Side-chain swaps in a minibinder against a lupin protein

The target is a pectinesterase inhibitor domain-containing protein from Lupinus luteus: MSLKSIICLVEEPGGAKGADLVSLGNYTIEVVFGNITNTIKLIKSLIAHSGNDPKAQSHYKECLALIGGESGSFGDIIDTQKHFEARDYYGVSTSASSVIANIEYCISGEDPEDPPYPDKSNLPRYARFIEQVVDIILVISNFLKQE

The starting binder has 67 residues: MKEYSEKIKEFKKEFEEKLKKGNPSGMFSIIARFQNLPPEDEDEYFEFLEGFIEFALKYLENLRKEK

Predicted complex (target, then binder):
């Protein structure tokens, strides 16, 4: 192994584990984009198929705004990606937490005294997967803050 | 059966092998390849997500133990 190769290894920011963690973070963010895109498609289908149920229509239109809107989870993951690219891991934590908050509003409602919408569709399952993958981003962000 | 389902099975096999050898960079490359395949089946999509979550959590837990 050449001296130049040894020097490059020693000078690598955060070492090999740091570079792998940034790669995992980038891939995780892309998985969330896919999750949100697929969830938006599902919500639009649920709206289209709930024509005789105004309560369902109202619920799914609210979820579409919360998840698919520019101020919703879709906008928040765009901000998360920008923060991650800028190495602003505190910004990542803030915007990624907002993704989850908007998901919870869809699933559980904004009023904690009201029961959640009794959803028989796959929407809650899609939404829970978004939350789980975003939690991975939050853990990665916490690791990278300590570097 | 489906092309996507076969690639999920391939991912799981390569993931397990690279985990045994401690090659995390190779594992991220495998994950990136599956992100470019649109799911044709909800069960295959959820299976991919479960595999990704399991991999990522194991990787992060191993990092915590090494600190």
């Amino acid at each position: 192994m050449s001296l130049k190769s040894i020097i490059c290894l020693v000078e690598e920011p955060g070492g090999a584990k740091g570079a792998d963690l940034v790669s995992l973070g980038n891939y995780t963010i892309e998985v969330v984009f896919g999750n949100i895109t697929n969830t938006i498609k599902l919500i639009k289908s649920l709206i289209a198929h709930s024509g005789n149920d105004p309560k369902a229509q109202s619920h799914y239109k609210e979820c579409l705004a919360l998840i698919g809107g520019e101020s919703g989870s879709f906008g928040d993951i765009i901000d998360t990606q920008k923060h991650f690219e800028a190495r602003d891991y505190y910004g990542v934590s803030t915007s990624a937490s907002s993704v989850i908050a908007n998901i919870e509003y869809c699933i559980s409602g904004e009023d904690p005294e009201d029961p959640p919408y009794p959803d028989k569709s796959n929407l809650p399952r899609y939404a829970r997967f978004i939350e789980q993958v975003v939690d991975i981003i939050l853990v990665i962000s916490n690791f990278l803050k300590q570097e | 059966m489906k092309e996507y389902s076969e690639k999920i099975k391939e991912f799981k096999k390569e993931f397990e092998e690279k985990l045994k050898k401690g090659n995390p960079s190779g594992m991220f490359s495998i994950i990136a390849r599956f992100q470019n395949l649109p799911p044709e089946d909800e069960d295959e999509y959820f299976e991919f997500l479960e595999g990704f979550i399991e991999f990522a959590l194991k990787y992060l837990e191993n990092l915590r133990k090494e600190k």

The site is a helical face of the target. The binder's third helix follows a hydrophobic strip formed by target Leu24, Val31, Phe129, Ile136 and Phe143, while its second helix lies near target Tyr27. Target Asn35, Asn38 and Tyr126 offer hydrogen bonds toward one end, and Lys17 a charge at the other.

All structures and outcomes here are computed by a model, with nothing measured in an assay. Each candidate is compared with the template, the best design so far. Swapped residues always belong to the binder.

1. What happens with valine in place of Met27, which has no steady target contact, and histidine in place of Tyr45, which hydrogen-bonds to target Asn35 and Asn38 and packs against Tyr126? The candidate ranks higher and becomes the template. Val27 makes no steady contact and His45 only grazes target Asn38, but the pose shifts, bringing binder Ser29, Ile31 and Ala32 against target Tyr27, Val31 and Glu30. Better seating of the second helix may explain the gain, though neither swap is isolated.

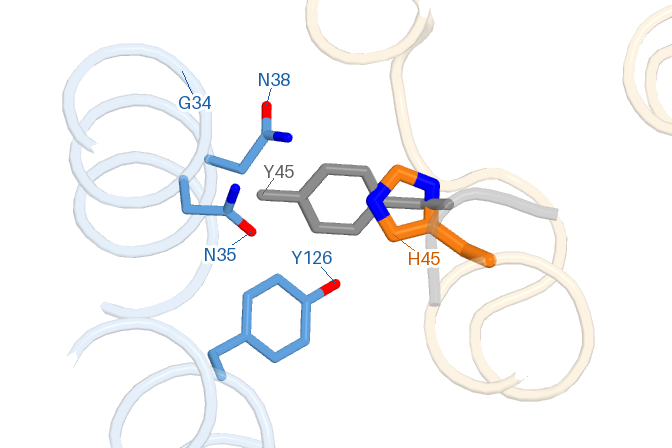
Histidine in place of Tyr45, with the old side chain gray, the new one orange, and target Asn35, Asn38 and Tyr126 blue. Dashes in these pictures mark polar contacts in a single prediction; the text counts only contacts that most of the models share.

2. Ala32 rests against target Tyr27 and Glu30. How does tryptophan fare in its place? Predicted affinity falls. Trp32 touches the same residues, so its bulk finds no new partner and may crowd the helix.

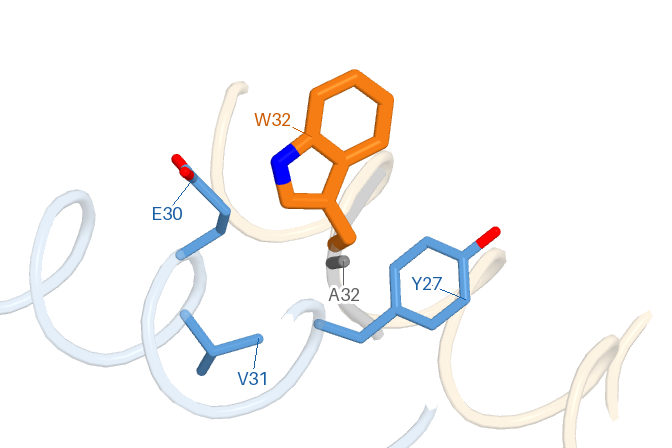
Tryptophan in place of Ala32, near target Tyr27, Glu30 and Val31.

3. What about arginine in place of Lys67, the terminal residue, which just brushes target Phe143? Predicted affinity rises, and this becomes the template. Arg67 packs on Phe143 and forms a salt bridge with target Glu147. Its flat, charged guanidinium group probably suits an aromatic ring with an acid nearby.

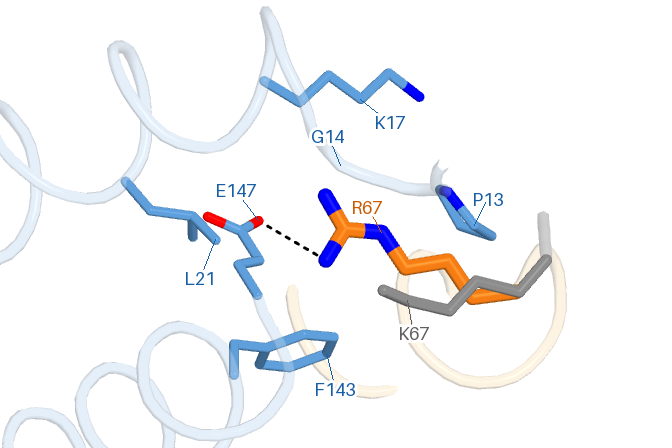
Arginine in place of Lys67, near target Phe143 and Glu147.

4. Leu63 also packs on target Phe143. What does tyrosine do in its place? The candidate ranks lower. Tyr63 adds contact with target Leu21, but binder Ile31 leaves target Val31 and binder Glu50 loses a salt bridge to target Arg125. The larger ring may disturb the fit farther along.

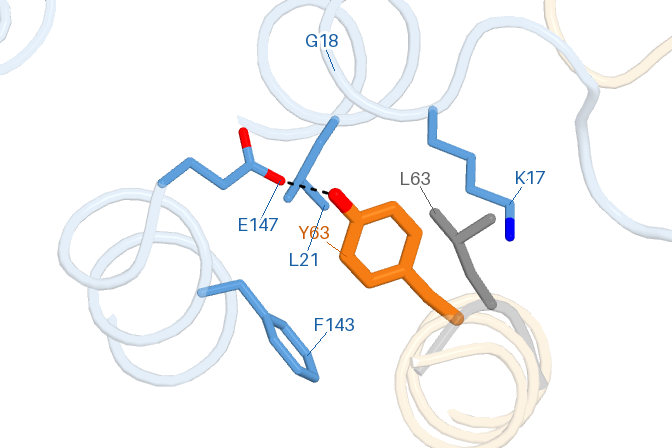
Tyrosine in place of Leu63, near target Leu21 and Phe143.

5. What follows from methionine in place of Phe34, which has no steady target contact, and tyrosine in place of His45, which grazes target Asn38? By the model, binding is far less likely. Tyr45 recovers its hydrogen bonds to target Asn35 and Asn38, and Met34 skims target Leu3. However, binder Ile31, Ala32 and Glu50 lose their hold on target Val31, Glu30 and Arg125, which may outweigh those bonds.

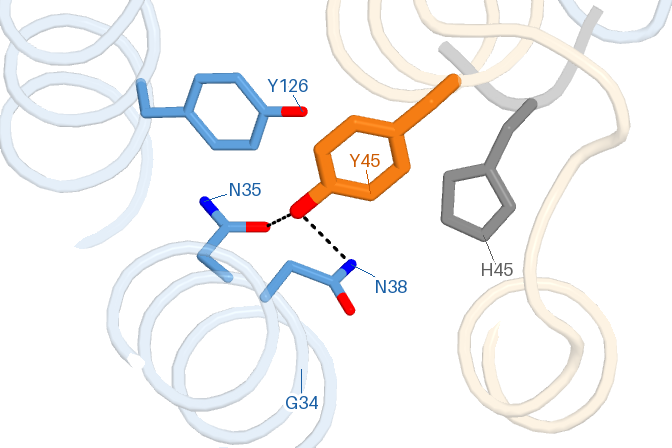
Tyrosine in place of His45, near target Asn35, Asn38 and Tyr126.

6. Ile31 packs on target Val31, and Leu60 on target Val139, Ile140 and Phe143. How does the binder respond to glutamine in place of Ile31 and isoleucine in place of Leu60? Predicted affinity falls sharply. The pose shifts, Gln31 has no steady contact, and Ile60 trades Phe143 for target Leu24. Either the polar amide or the altered branching could spoil the hydrophobic packing.

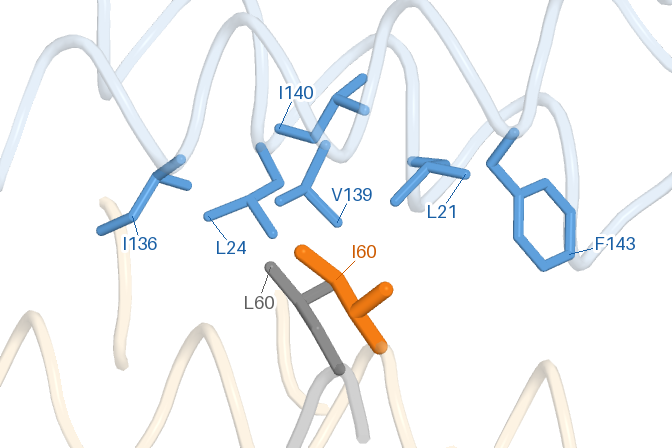
Isoleucine in place of Leu60, near target Leu24, Val139, Ile140 and Phe143.

7. What comes of alanine in place of Ser29, which touches target Tyr27, and valine in place of Glu47, which grazes target Arg125? This candidate ranks much lower. Neither new residue holds a steady contact. Losing an acid near Arg125 could matter, as could valine's weak helix propensity, but the contacts hardly explain so large a drop.

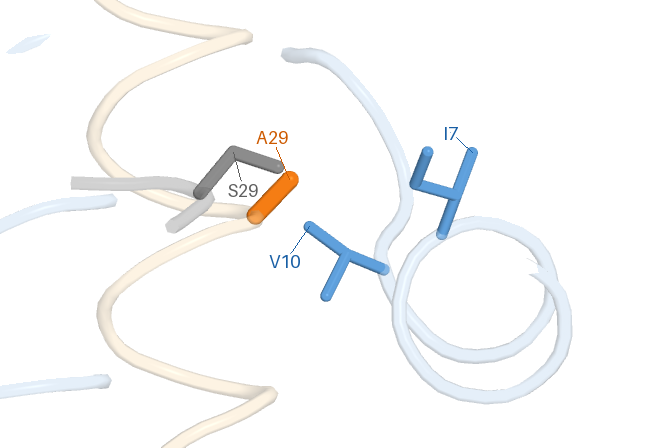
Alanine in place of Ser29, with target Ile7 and Val10.

8. What does methionine in place of Phe34 do alone, given that Phe34 has no steady target contact? It is expected to reduce affinity. Met34 makes no steady contact either, yet binder Ile31 and Ala32 lose target Val31 and Glu30, suggesting that the ring supports the second helix. The drop is smaller than in candidate 5, so Tyr45 seems to add a cost in this setting.

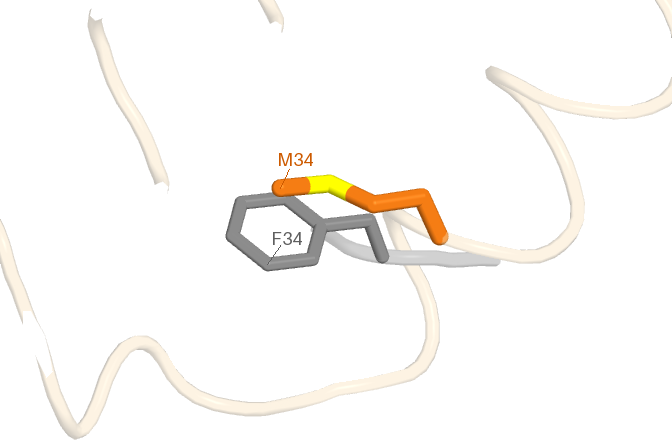
Methionine in place of Phe34, with no target residue close enough to draw.

9. Ala56 packs on target Ile136, and Leu63 on target Phe143. What is the effect of glycine in place of each? Predicted affinity falls. Gly56 has no steady contact, and Gly63 only skims target Gly15 and Ala16. Removing these side chains probably costs both packing and helix stability.

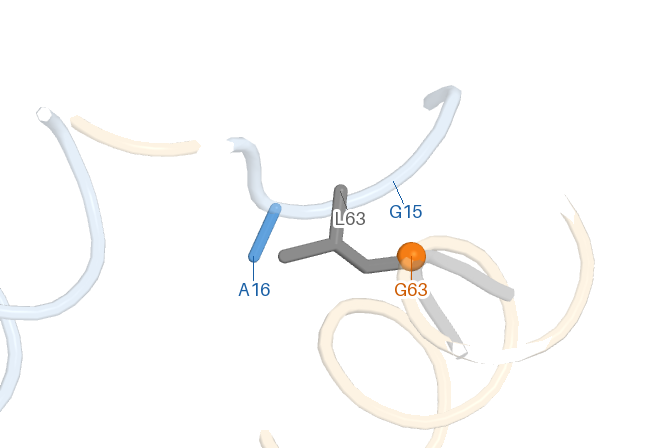
Glycine in place of Leu63, near target Gly15 and Ala16.

10. How does the model treat tyrosine in place of His45, which grazes target Asn38, with asparagine in place of Leu49, which packs on target Phe129? The candidate ranks higher and becomes the template. Both new residues hydrogen-bond to target Asn35, while Tyr45 packs on target Asn38 and Tyr126, and Asn49 retains Phe129. The pose shifts, setting binder Val27 against target Asp20 and binder Ile31 against target Ser23 and Leu24. Tyrosine may fit better beside a polar neighbor than beside leucine, though Asn49 is not tested alone.

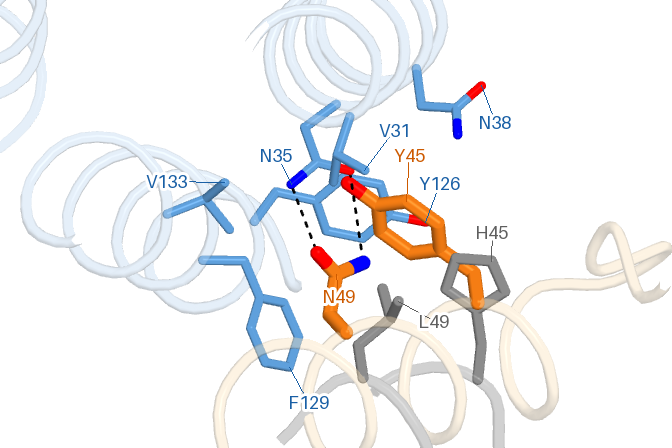
Tyrosine in place of His45 and asparagine in place of Leu49, near target Asn35, Asn38, Tyr126 and Phe129.

11. Phe34 now packs on target Tyr27, and Leu63 on target Leu21 and Phe143. What happens with methionine in place of Phe34 and tyrosine in place of Leu63? The candidate ranks far lower. Tyr63 adds a hydrogen bond to target Glu147, but Met34 loses Tyr27, and the pose shifts, stripping binder Val27 and Ile31 of their recent contacts. The loss of second-helix packing likely outweighs the new bond.

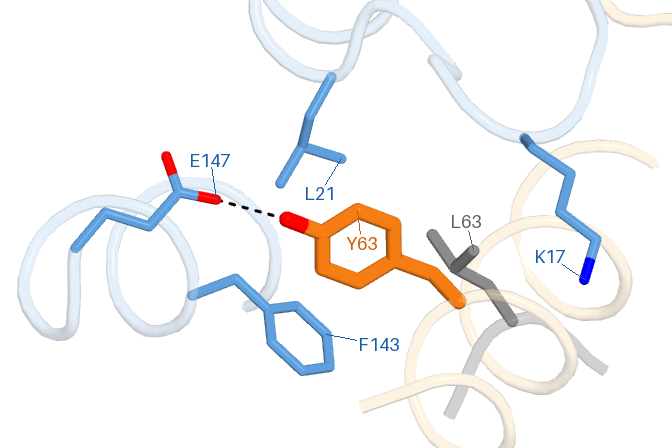
Tyrosine in place of Leu63, near target Leu21, Phe143 and Glu147.

12. What if tyrosine in place of Leu63, the partner of target Leu21 and Phe143, comes with asparagine in place of Glu66, which forms a salt bridge with target Lys17? Predicted affinity falls steeply. Tyr63 again bonds to target Glu147, but neutral Asn66 has no steady contact, and the same Val27 and Ile31 contacts vanish as the binder moves. Both the lost charge pair and the larger ring may contribute.

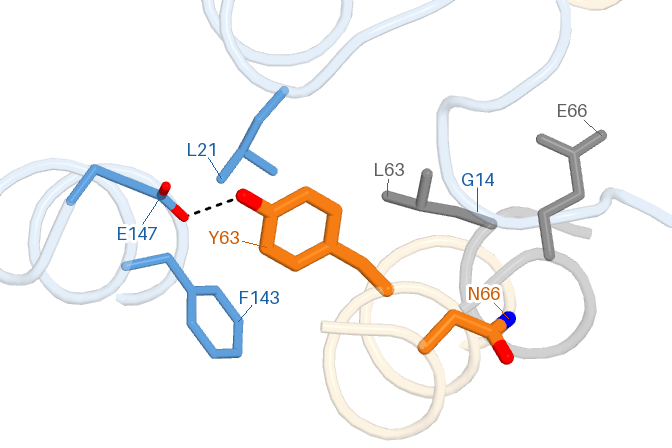
Tyrosine in place of Leu63 and asparagine in place of Glu66, near target Leu21, Phe143 and Glu147.

13. Gln35 lies against target Tyr27. How does lysine in its place fare alongside tyrosine in place of Leu63, which packs on target Leu21 and Phe143? The model finds binding far less likely. Lys35 forms a salt bridge with target Glu30, and Tyr63 bonds to target Glu147. Yet the pose shifts and binder Ile31 leaves target Ser23 and Leu24, so the polar gains apparently cannot replace that packing.

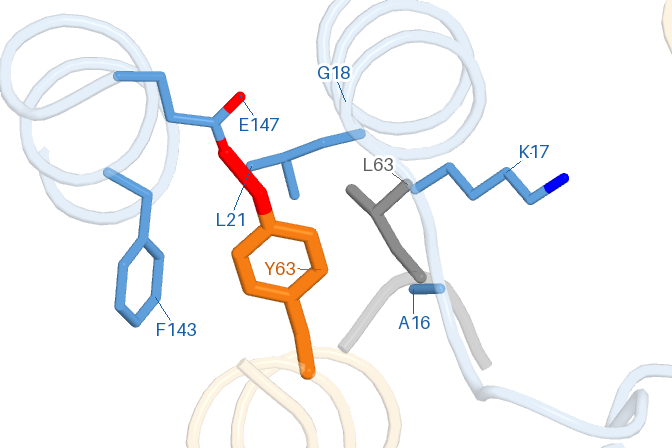
Tyrosine in place of Leu63, near target Lys17, Leu21, Phe143 and Glu147.

14. Val27 touches target Asp20. What does arginine do in its place? The candidate ranks lower. Despite the opposite charges, no salt bridge forms, and Arg27 merely brushes Asp20 and nearby target residues. The pose shifts and binder Ile31 loses target Leu24, suggesting that a compact side chain fits better.

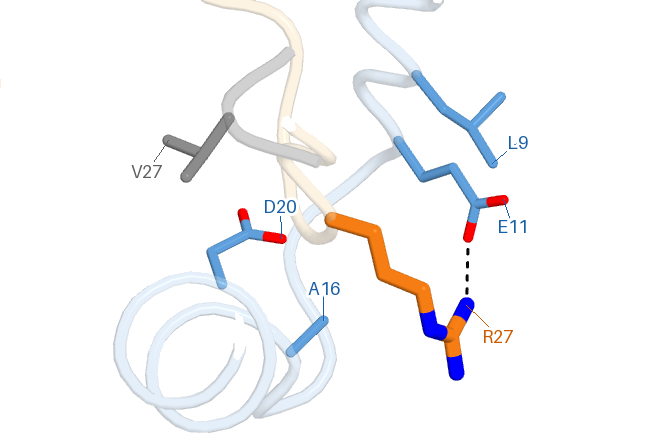
Arginine in place of Val27, near target Leu9, Glu11, Ala16 and Asp20.

15. What about glutamine in place of Phe15, a first-helix residue with no steady target contact? The swap is expected to reduce affinity. Gln15 has no steady contact either, but the pose shifts. The contacts leave the drop unexplained, although a polar residue here might loosen the binder's core.

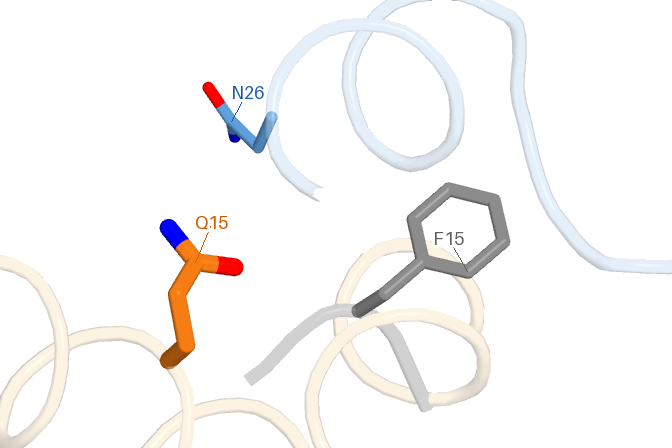
Glutamine in place of Phe15, with target Asn26.

16. On this template, where Phe34 packs on target Tyr27, what does methionine in its place do alone? Predicted affinity falls sharply. Met34 loses Tyr27, and binder Val27 and Ile31 lose target Asp20, Ser23 and Leu24. The ring probably braces the helix as well as meeting the target, and its loss could suffice to explain candidate 11.

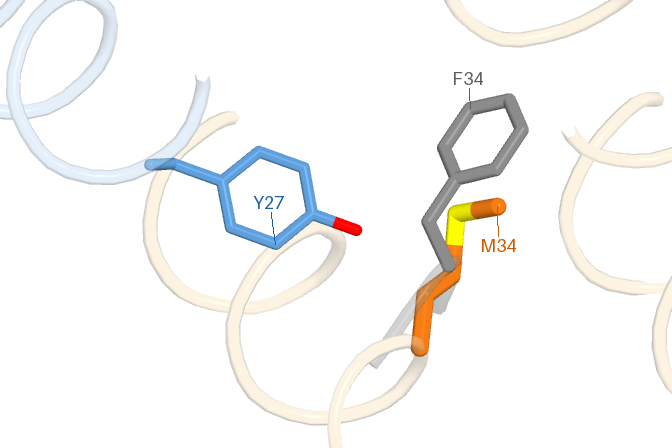
Methionine in place of Phe34, near target Tyr27.

17. And what of lysine alone in place of Gln35, which packs on target Tyr27? It ranks much lower. Lys35 only grazes target Glu30, while binder Phe34 loses Tyr27 and binder Ile31 loses target Ser23 and Leu24. With or without the salt bridge of candidate 13, lysine appears to unseat this helix.

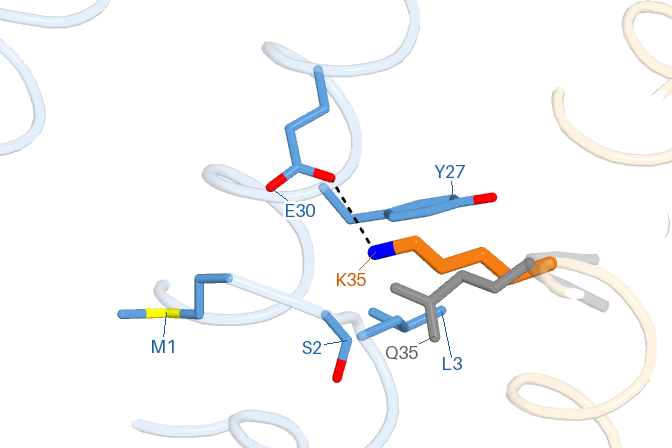
Lysine in place of Gln35, near target Tyr27 and Glu30.

18. Ile53 sits among target Phe129, Gln132, Val133 and Ile136, and Arg67 rests on target Phe143. What follows from leucine in place of Ile53 and tryptophan in place of Arg67? Binding is much less likely, by the model. Both keep those partners, but the pose shifts and binder Val27 and Ile31 lose target Asp20, Ser23 and Leu24. Altered shape at either position could be responsible, and the contacts do not say which.

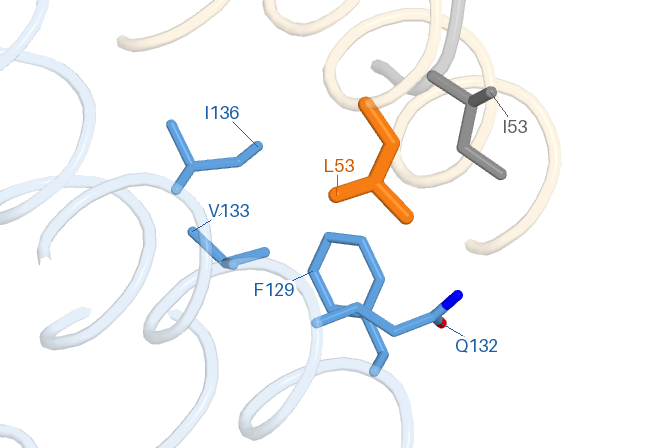
Leucine in place of Ile53, near target Phe129, Gln132, Val133 and Ile136.

19. Glu42 hydrogen-bonds to target Asn122 and Tyr126, and Phe52 packs on target Leu24, Tyr27, Thr28 and Val31. What happens with asparagine in place of Glu42 and glutamine in place of Phe52? The candidate ranks far lower, and the model cannot place it with confidence. Shortening a hydrogen-bonding side chain or making a hydrophobic anchor polar could each do harm, but no reliable contacts are available to check.

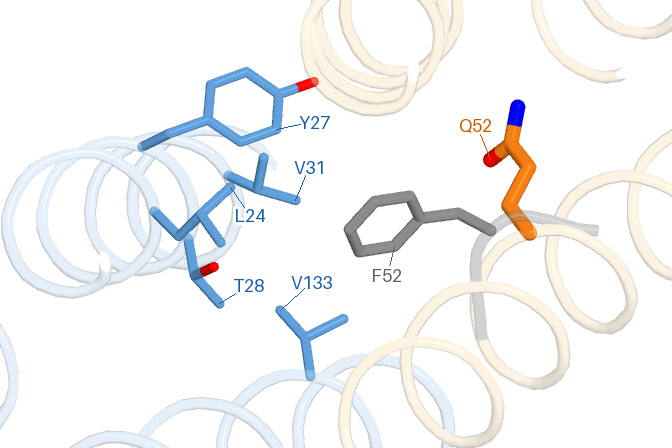
Glutamine in place of Phe52, near target Leu24, Tyr27, Thr28 and Val31.

Candidate 10 is the best overall and ranks far above the start, with a confidently predicted interface. It carries Val27, Asn49 and Arg67, with Tyr45 restored: MKEYSEKIKEFKKEFEEKLKKGNPSGVFSIIARFQNLPPEDEDEYFEFNEGFIEFALKYLENLRKER

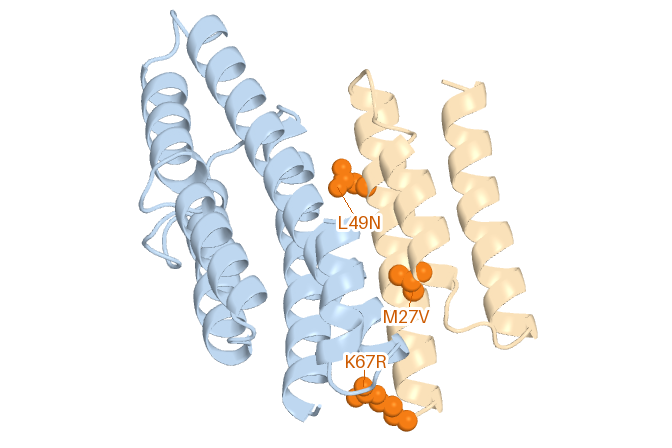
The final complex, with the target pale blue, the binder pale orange, and side chains that differ from the start as orange spheres.

For this target, the predictions favor a helix that lays hydrophobic side chains along the strip from target Val31 and Phe129 to Phe143. Binder Phe46, Phe52, Ile53, Ala56, Leu60 and Leu63 supply them, although Leu63 alone among these is swapped by itself. Polar partners flank the strip: binder Tyr45 and Asn49 together meet target Asn35, Glu42 meets target Asn122 and Tyr126, Glu50 meets target Arg125, and Glu66 meets target Lys17. Arginine is favored over lysine at position 67, beside target Phe143.

On the second helix, the predictions favor compact Val27 and Ala32, hydrophobic Ile31 against target Ser23 and Leu24, and aromatic Phe34 with neutral Gln35 against target Tyr27. They disfavor bulk at positions 27, 32 and 63, lysine at 35, glycines at 56 and 63 together, and replacing Phe15 with glutamine or Phe34 with methionine. In these models, a new hydrogen bond or salt bridge seldom pays when it comes with lost packing along the second helix.